Researcher: The target is a tyrosinase copper-binding domain-containing protein from Bacillales.

Target sequence: MGMGERSGDGLEFLEFHRDFLKRSLKWYEAQGQNPRLVEPWSSIPLEIKRHPRWSRRLQDAENRITRNLASFKSADELGRYLLTSSLHDAIHVFGSEVLNDTDFGRISLAPRSTLFYNWHGLIDNWWKQIEG

Starting binder: RKLKLSKEQRSFLAALLENNSVEQVKEFMEMMGLDDDDVKEEILELASSPEGRAQMKAWAAENPREVKKAKVYMS

Folding the sequences together gives this model.
């Protein structure tokens, strides 16, 4: 059984990251970094979508979320879709490669990268839109 | 000895220990804002010794789905 296939997996993913983002943002700012650099993205950067492995499946996933968010019946469904469509992982992998930021694509190191906050901030904003 | 760590905490630690030094584990705890001193001490004890690392590796072998989930969540 893959990640995101069980009921509740998606909400758990979203809740974990909302809580993690709050704590890691405090840590990141304590490192003396420019807080403007860690603001949520407004959309997935075009450079990432130019990656050779950017696919119709990934583009369809982004389109469903950004153009048809109401199609998700719950936060859990949104969170599961981020995992099962591979969109979450693809942004970490492709973003790391095209934006030349190896930390962003590495387990436990991603919060050192401003891209972590940009991406998960965008995900959290999508979740906020479902919450109303 | 009974671990003070939850199943979730053991999953994250097992995932971290695959490729990270004690110093990297310590930094990750700071990034997560972990403030429970007893949990932090247990994590560092496990990360600092070959016996603790072997224990977590054995736990990971018995709990592969939980460790895979932790890896996804930490990226």
């Amino acid at each position: 059984m893959g990640m995101g296939e069980r009921s509740g997996d998606g909400l758990e993913f979203l809740e974990f990251h909302r809580d993690f983002l709050k704590r890691s943002l405090k840590w990141y700012e304590a490192q003396g970094q420019n807080p403007r650099l860690v603001e949520p993205w407004s959309s997935i950067p075009l450079e990432i979508k130019r990656h050779p492995r950017w696919s119709r499946r990934l583009q369809d996933a982004e389109n469903r979320i950004t153009r048809n968010l109401a199609s998700f019946k719950s936060a859990d469904e949104l969170g599961r879709y981020l995992l099962t469509s591979s969109l979450h992982d693809a942004i970490h992998v492709f973003g790391s490669e095209v934006l030349n930021d190896t930390d962003f694509g590495r387990i436990s190191l991603a919060p050192r990268s401003t891209l972590f906050y940009n991406w998960h901030g965008l995900i959290d904003n999508w979740w906020k839109q479902i919450e109303g | 000895r009974k671990l003070k760590l939850s199943k979730e905490q053991r999953s994250f630690l097992a995932a971290l220990l695959e490729n990270n030094s004690v110093e990297q584990v310590k930094e990750f705890m700071e990034m997560m804002g972990l403030d429970d001193d007893d949990v932090k001490e247990e994590i560092l004890e496990l990360a600092s010794s070959p016996e603790g690392r072997a224990q977590m590796k054995a736990w990971a072998a018995e709990n592969p789905r939980e460790v895979k989930k932790a890896k996804v969540y930490m990226s």

Modeller: All structures and outcomes here are computed predictions, not laboratory measurements.

Researcher: The first design changes binder Glu30 to Thr in helix 2, where the glutamate only grazes target Trp27. What happens?

Modeller: It underperforms the start in silico and is dropped. Thr30 makes no steady contact, and binder Phe12 loses its packing against target Phe16. The local contacts don't explain the decline.

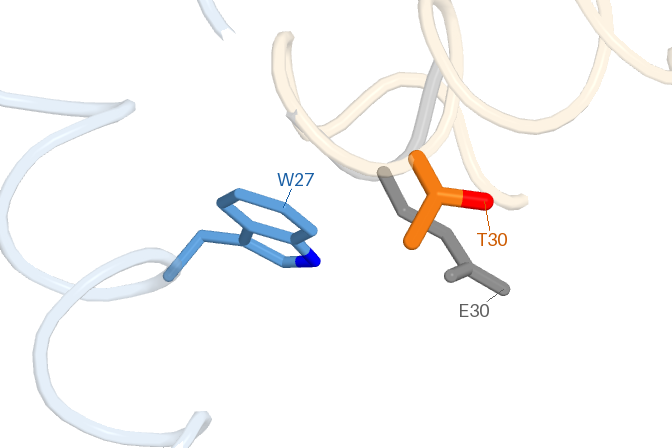
Binder Glu30 to Thr beside target Trp27, with the old side chain gray, the new one orange and the target blue. In every panel, a dashed line is a polar contact in that particular model; the text counts only contacts that most of the models share.

Researcher: What about Glu27 to Tyr with Glu30 to Arg? Binder Glu27, also in helix 2, forms a salt bridge with target Arg112.

Modeller: This pair outperforms the start in silico and becomes the best design so far. Binder Tyr27 rests against target Trp27, while Arg30 just brushes target Arg23. Target Arg112 finds new partners in binder Asn20 and Phe28. Aromatic packing may help, but the two mutations aren't separated here.

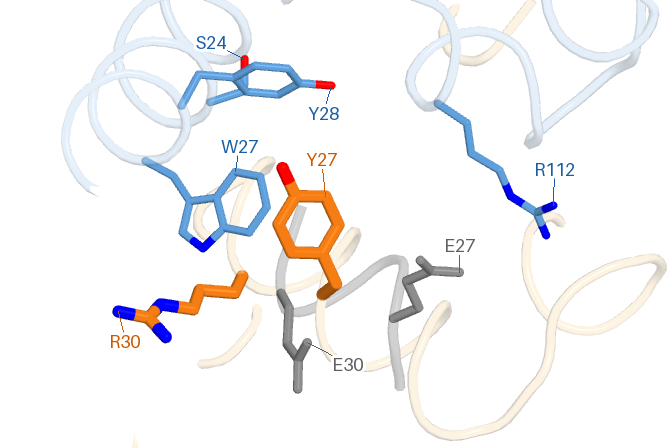
Binder Glu27 to Tyr and Glu30 to Arg, with target Ser24, Trp27, Tyr28 and Arg112.

Researcher: Suppose Arg30 stays and the binder reverts Tyr27 to Glu, removing the ring that meets target Trp27.

Modeller: That underperforms by a wide margin in silico, and the binder can't be placed reliably. So Tyr27 matters in this background and stays, probably because its ring covers the tryptophan as a carboxylate cannot.

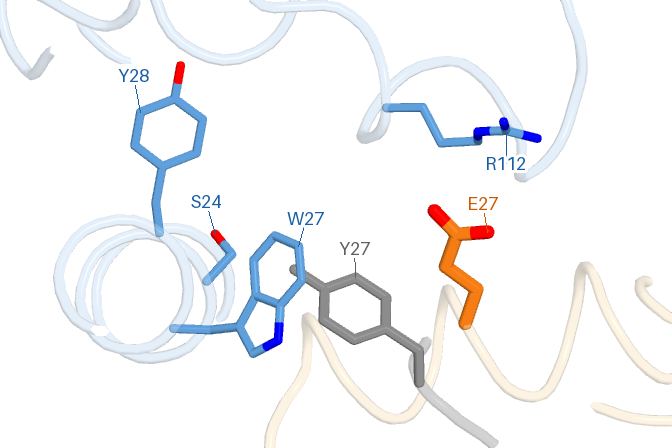
Binder Tyr27 to Glu near target Trp27 and Arg112.

Researcher: Next come Phe12 to Met and Ala15 to Ile in binder helix 1, with Tyr73 to Lys in helix 5. On the target, Phe12 touches Phe16 and Ala15 grazes Ser108. Tyr73 lies against target Met3, Glu12, Phe13, Phe16 and His17, hydrogen bonding to Glu12 and, through its backbone, His17.

Modeller: Together they outperform the best design so far in silico, and all three carry forward. Met12 keeps target Phe16, Ile15 reaches target Ser108, and Lys73 touches target Phe16 while forming a salt bridge with Glu12. Fuller packing and charge pairing could both contribute, though no mutation can take the credit alone.

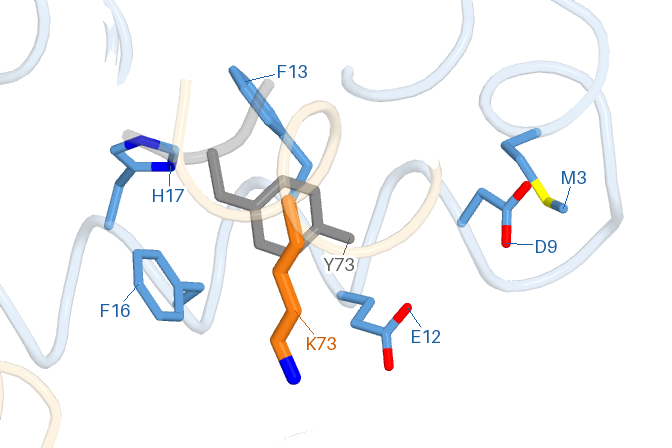
Binder Tyr73 to Lys among target Glu12, Phe13, Phe16 and His17.

Researcher: How about binder Asn19 to Asp, Asn20 to Phe and Tyr27 to Glu? Asn19 in helix 1 and Asn20 in the following loop both hydrogen bond to target Ser108 and Arg112. Asn19 also touches target Leu109, and Tyr27 meets target Trp27.

Modeller: The trio underperforms heavily in silico. Asp19 and Glu27 hardly reach the target, and Phe20 lies against target Ser108 and Leu109 without the asparagine's hydrogen bonds. Losing Tyr27 is already costly alone, so this says little about the other two.

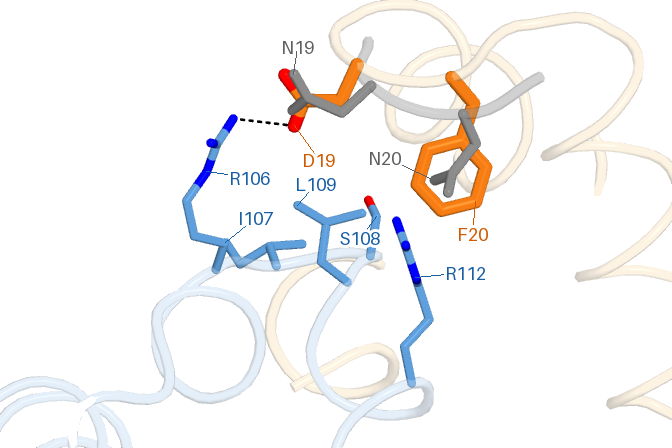
Binder Asn20 to Phe and Asn19 to Asp, with target Arg106, Ser108, Leu109 and Arg112.

Researcher: Binder Met31, in helix 2, nestles against target Phe20, Arg23 and Ser24, and its backbone hydrogen bonds to Arg23. What does Met31 to His do?

Modeller: In silico it greatly underperforms the best design so far. His31 keeps those neighbours and adds target Trp27, but lacks the backbone bond. A polar ring may be a poor match for this largely aromatic patch.

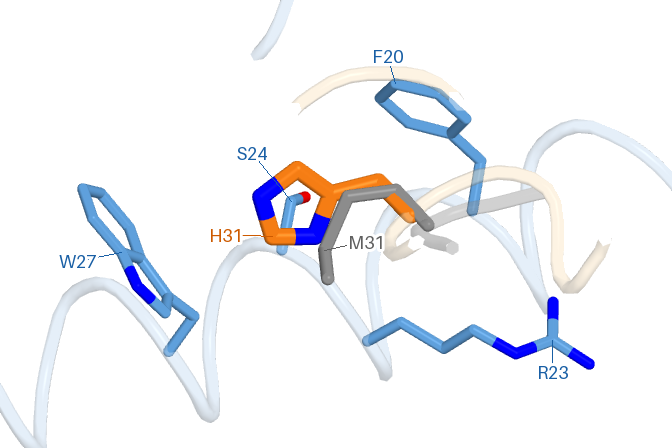
Binder Met31 to His beside target Phe20, Arg23, Ser24 and Trp27.

Researcher: And binder Asn19 to Asp by itself, where the asparagine contacts target Ser108, Leu109 and Arg112?

Modeller: Alone, it outperforms the best design so far in silico and is kept. Asp19 forms a salt bridge with target Arg106 while still hydrogen bonding to Ser108 and touching Leu109. The likely benefit is a complementary charge with almost no change in shape. Its earlier companion mutations evidently mask that benefit.

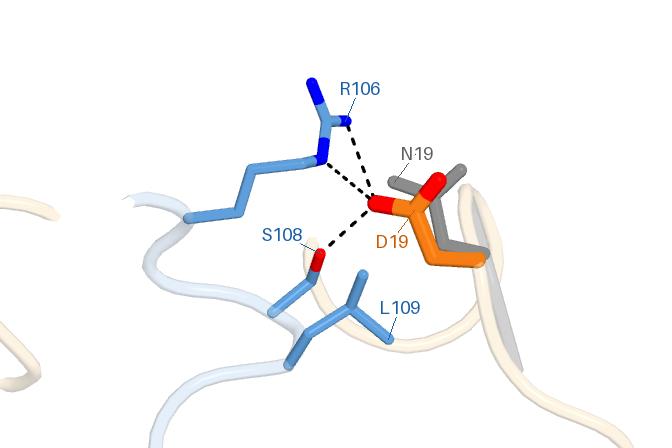
Binder Asn19 to Asp with target Arg106, Ser108 and Leu109.

Researcher: Now the binder takes Asp19 to Val, Met31 to Gln and Gly33 to Tyr. Asp19 pairs with target Arg106, Met31 sits by target Phe20, and Gly33, in a loop, skims target Arg23.

Modeller: This design underperforms severely in silico, with no dependable bound arrangement. Removing the salt bridge, making position 31 polar or restricting a flexible loop could each be responsible.

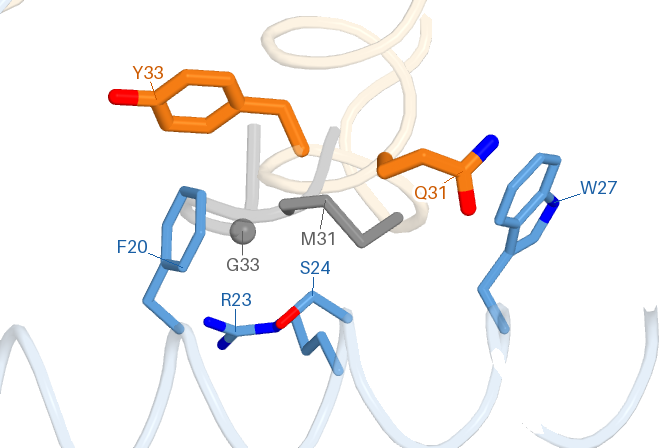
Binder Met31 to Gln and Gly33 to Tyr, laid onto the earlier design's pose, with target Phe20, Arg23, Ser24 and Trp27.

Researcher: What of Met31 to Ile, at that same patch, with Ser75 to His? Ser75 ends the binder, touching target Ile107 and hydrogen bonding through its backbone to target His17 and His88.

Modeller: The pair underperforms markedly in silico. His75 gains bonds to target Asp89, His92 and His120 but loses the one to His17, and Ile31 loses target Arg23. A branched side chain may fit position 31 poorly, though either mutation could be at fault. Extra hydrogen bonds don't guarantee a better design.

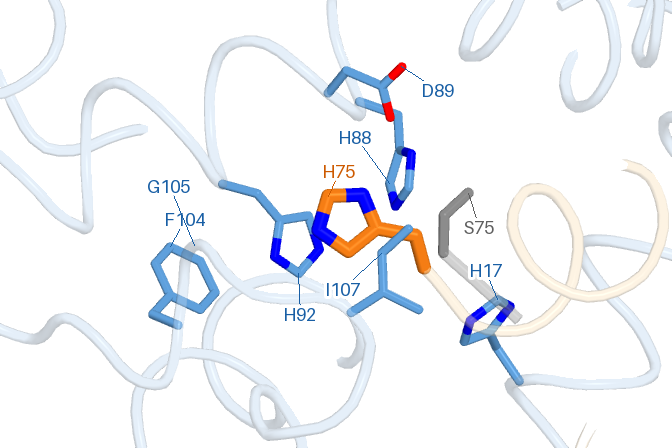
Binder Ser75 to His among target His17, His88, Asp89, His92 and Ile107.

Researcher: In the best design so far, binder Lys73 leans on target Phe16. How does Lys73 to Phe fare?

Modeller: It underperforms substantially in silico. Phe73 touches target Met3, Glu12 and Phe13 instead, and binder Met74 also loses target Phe16. A flexible, positive side chain may suit the area around acidic Glu12 better, even without a persistent salt bridge.

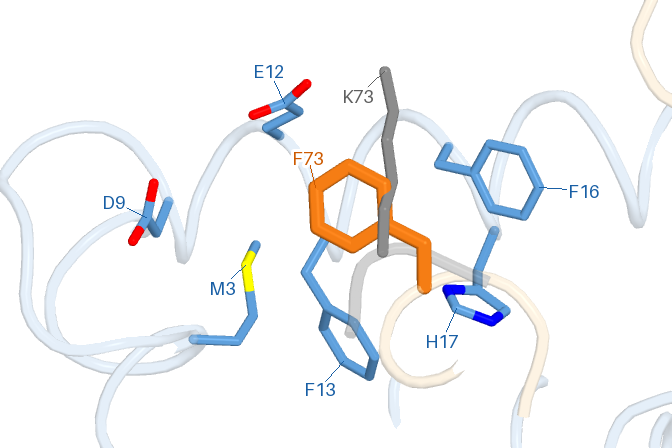
Binder Lys73 to Phe near target Met3, Glu12, Phe13 and Phe16.

Researcher: Take binder Asp19 to Leu with Met74 to Leu. Asp19 bonds to target Arg106 and Ser108. Met74, in helix 5, touches target Phe16 and Ile107, with its backbone bonded to His17.

Modeller: In silico, the result underperforms by a long way. Leu19 makes only glancing contact, Leu74 shifts to target Ser108, and binder Ser75 loses target His88 and Ile107. The missing salt bridge is a plausible cause, but so is the rearranged tail.

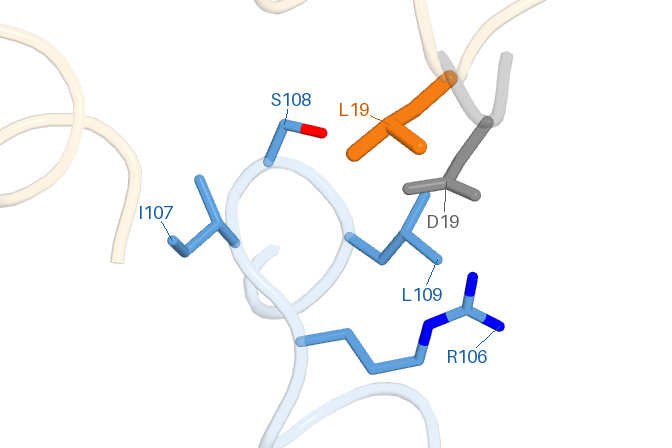
Binder Asp19 to Leu beside target Arg106, Ile107, Ser108 and Leu109.

Researcher: What about binder Asn20 to Met, Met31 to Val and Lys71 to Trp? Asn20 bonds to target Arg112 and the Ser108 backbone, Met31 covers target Phe20, and Lys71, in helix 5, rests on target Ile107.

Modeller: They underperform sharply in silico, and no trustworthy pose emerges. Methionine can't reproduce asparagine's hydrogen bonds, valine has a shorter reach and tryptophan adds bulk, but which of these matters is unresolved.

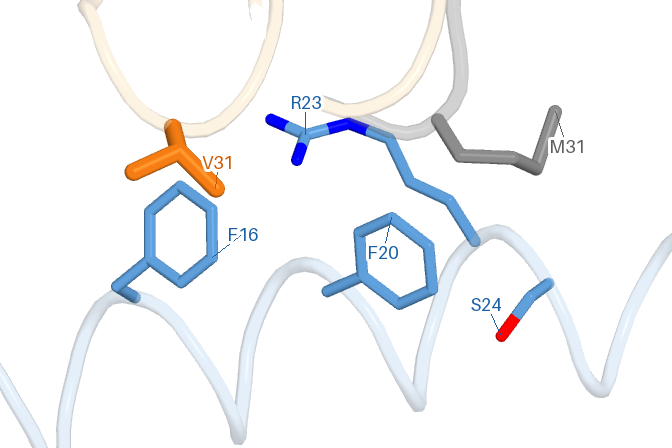
Binder Met31 to Val, laid onto the earlier design's pose, with target Phe16, Phe20, Arg23 and Ser24.

Researcher: Another design combines binder Met12 to Arg, Met31 to Phe and Lys73 to Phe. Met12 and Lys73 both touch target Phe16, while Met31 meets target Phe20, Arg23 and Ser24.

Modeller: It greatly underperforms the best design so far in silico. Arg12 still reaches target Phe16, and Phe31 adds target Trp27 but lacks the backbone bond to Arg23. Phe73 again moves to target Met3, Glu12 and Phe13. That mutation is damaging alone, so the other two can't be judged.

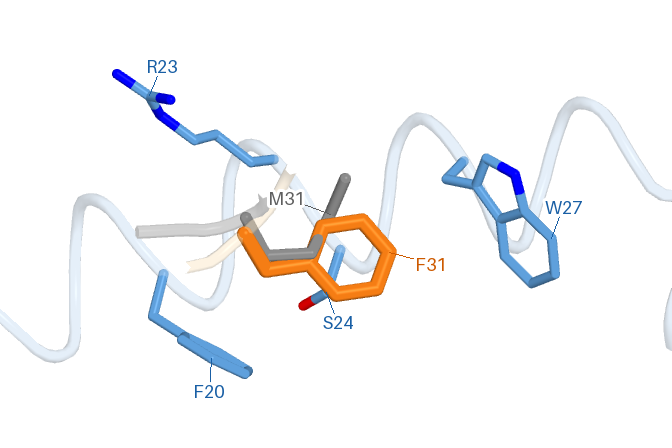
Binder Met31 to Phe with target Phe20, Arg23, Ser24 and Trp27.

Researcher: Binder Leu16, in helix 1, sits against target Ser108. What follows from Leu16 to Pro?

Modeller: The design underperforms drastically in silico, and its placement on the target is uncertain. Proline lacks the backbone hydrogen a helix needs, so it probably distorts the segment carrying binder Met12, Ile15 and Asp19.

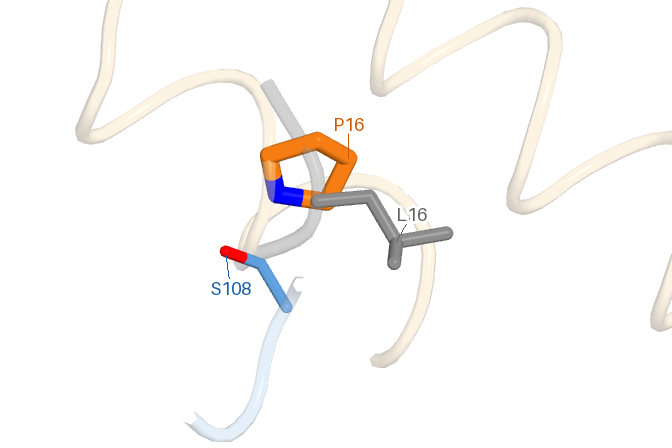
Binder Leu16 to Pro beside target Ser108.

Researcher: And binder Ile15 to Val with Met32 to Gln? Ile15 touches target Ser108, and Met32, in helix 2, lies against target Phe16 and Phe20.

Modeller: This combination underperforms in silico. Val15 scarcely reaches the target, and binder Asp19 loses target Ser108 and Leu109. Gln32 keeps target Phe20, touches Arg23 and hydrogen bonds to Ser24, but leaves Phe16. Reduced nonpolar packing at either position could explain it.

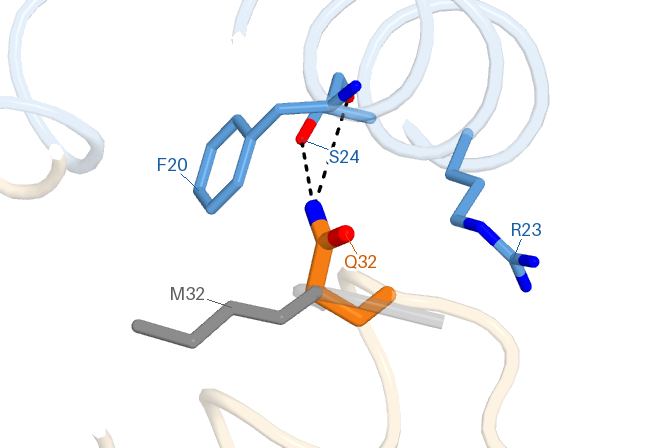
Binder Met32 to Gln, with the old binder laid onto the new pose, near target Phe20, Arg23 and Ser24.

Researcher: What does binder Met31 to Trp do, given methionine's packing against target Phe20, Arg23 and Ser24 and its backbone bond to Arg23?

Modeller: It roughly matches the best design so far in silico, so methionine stays. Trp31 keeps all those contacts and adds target Trp27, while binder Phe28 loses target Arg112. The site seems to have room for bulk. Unlike histidine, tryptophan offers a broad nonpolar surface and preserves the backbone bond, which may be why it is tolerated.

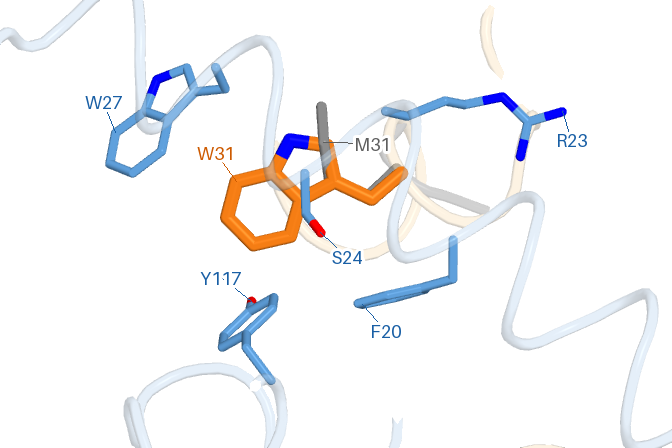
Binder Met31 to Trp among target Phe20, Arg23, Ser24, Trp27 and Tyr117.

Researcher: Which design is best overall?

Modeller: The one carrying Phe12 to Met, Ala15 to Ile, Asn19 to Asp, Glu27 to Tyr, Glu30 to Arg and Tyr73 to Lys. It far outperforms the start in silico, and its interface is predicted with confidence.

Final binder: RKLKLSKEQRSMLAILLEDNSVEQVKYFMRMMGLDDDDVKEEILELASSPEGRAQMKAWAAENPREVKKAKVKMS

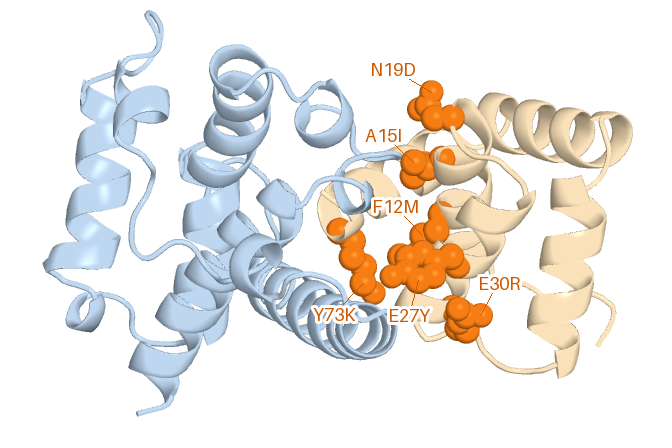
The whole final complex, with the target pale blue, the binder pale orange and the side chains that differ from the start as orange spheres.

Researcher: So what does this target want from a binder?

Modeller: Along the target stretch from Arg106 to Arg112, the predictions favor an acidic binder Asp19 facing Arg106, on an unbroken helix that brings Ile15 and Leu16 against target Ser108. Binder Asn20 adds hydrogen bonds there, and Phe28 packs against target Pro111 and Arg112.

On the target's aromatic face, they favor binder Tyr27 against Trp27, and methionine or tryptophan at position 31 against Phe20. Binder Met12, Met32, Lys73 and Met74 surround target Phe16, and the tail's backbone bonds to target His17 and His88. Single mutations support the choices at binder positions 16, 19, 27, 31 and 73, while the rest depend on contacts or combined mutations.

The predictions disfavor proline at binder position 16, glutamate at 27, histidine at 31 and phenylalanine at 73, as well as threonine at 30 in the starting design. Overall, they favor matching charge at the target's loop and long nonpolar or aromatic side chains over its rings.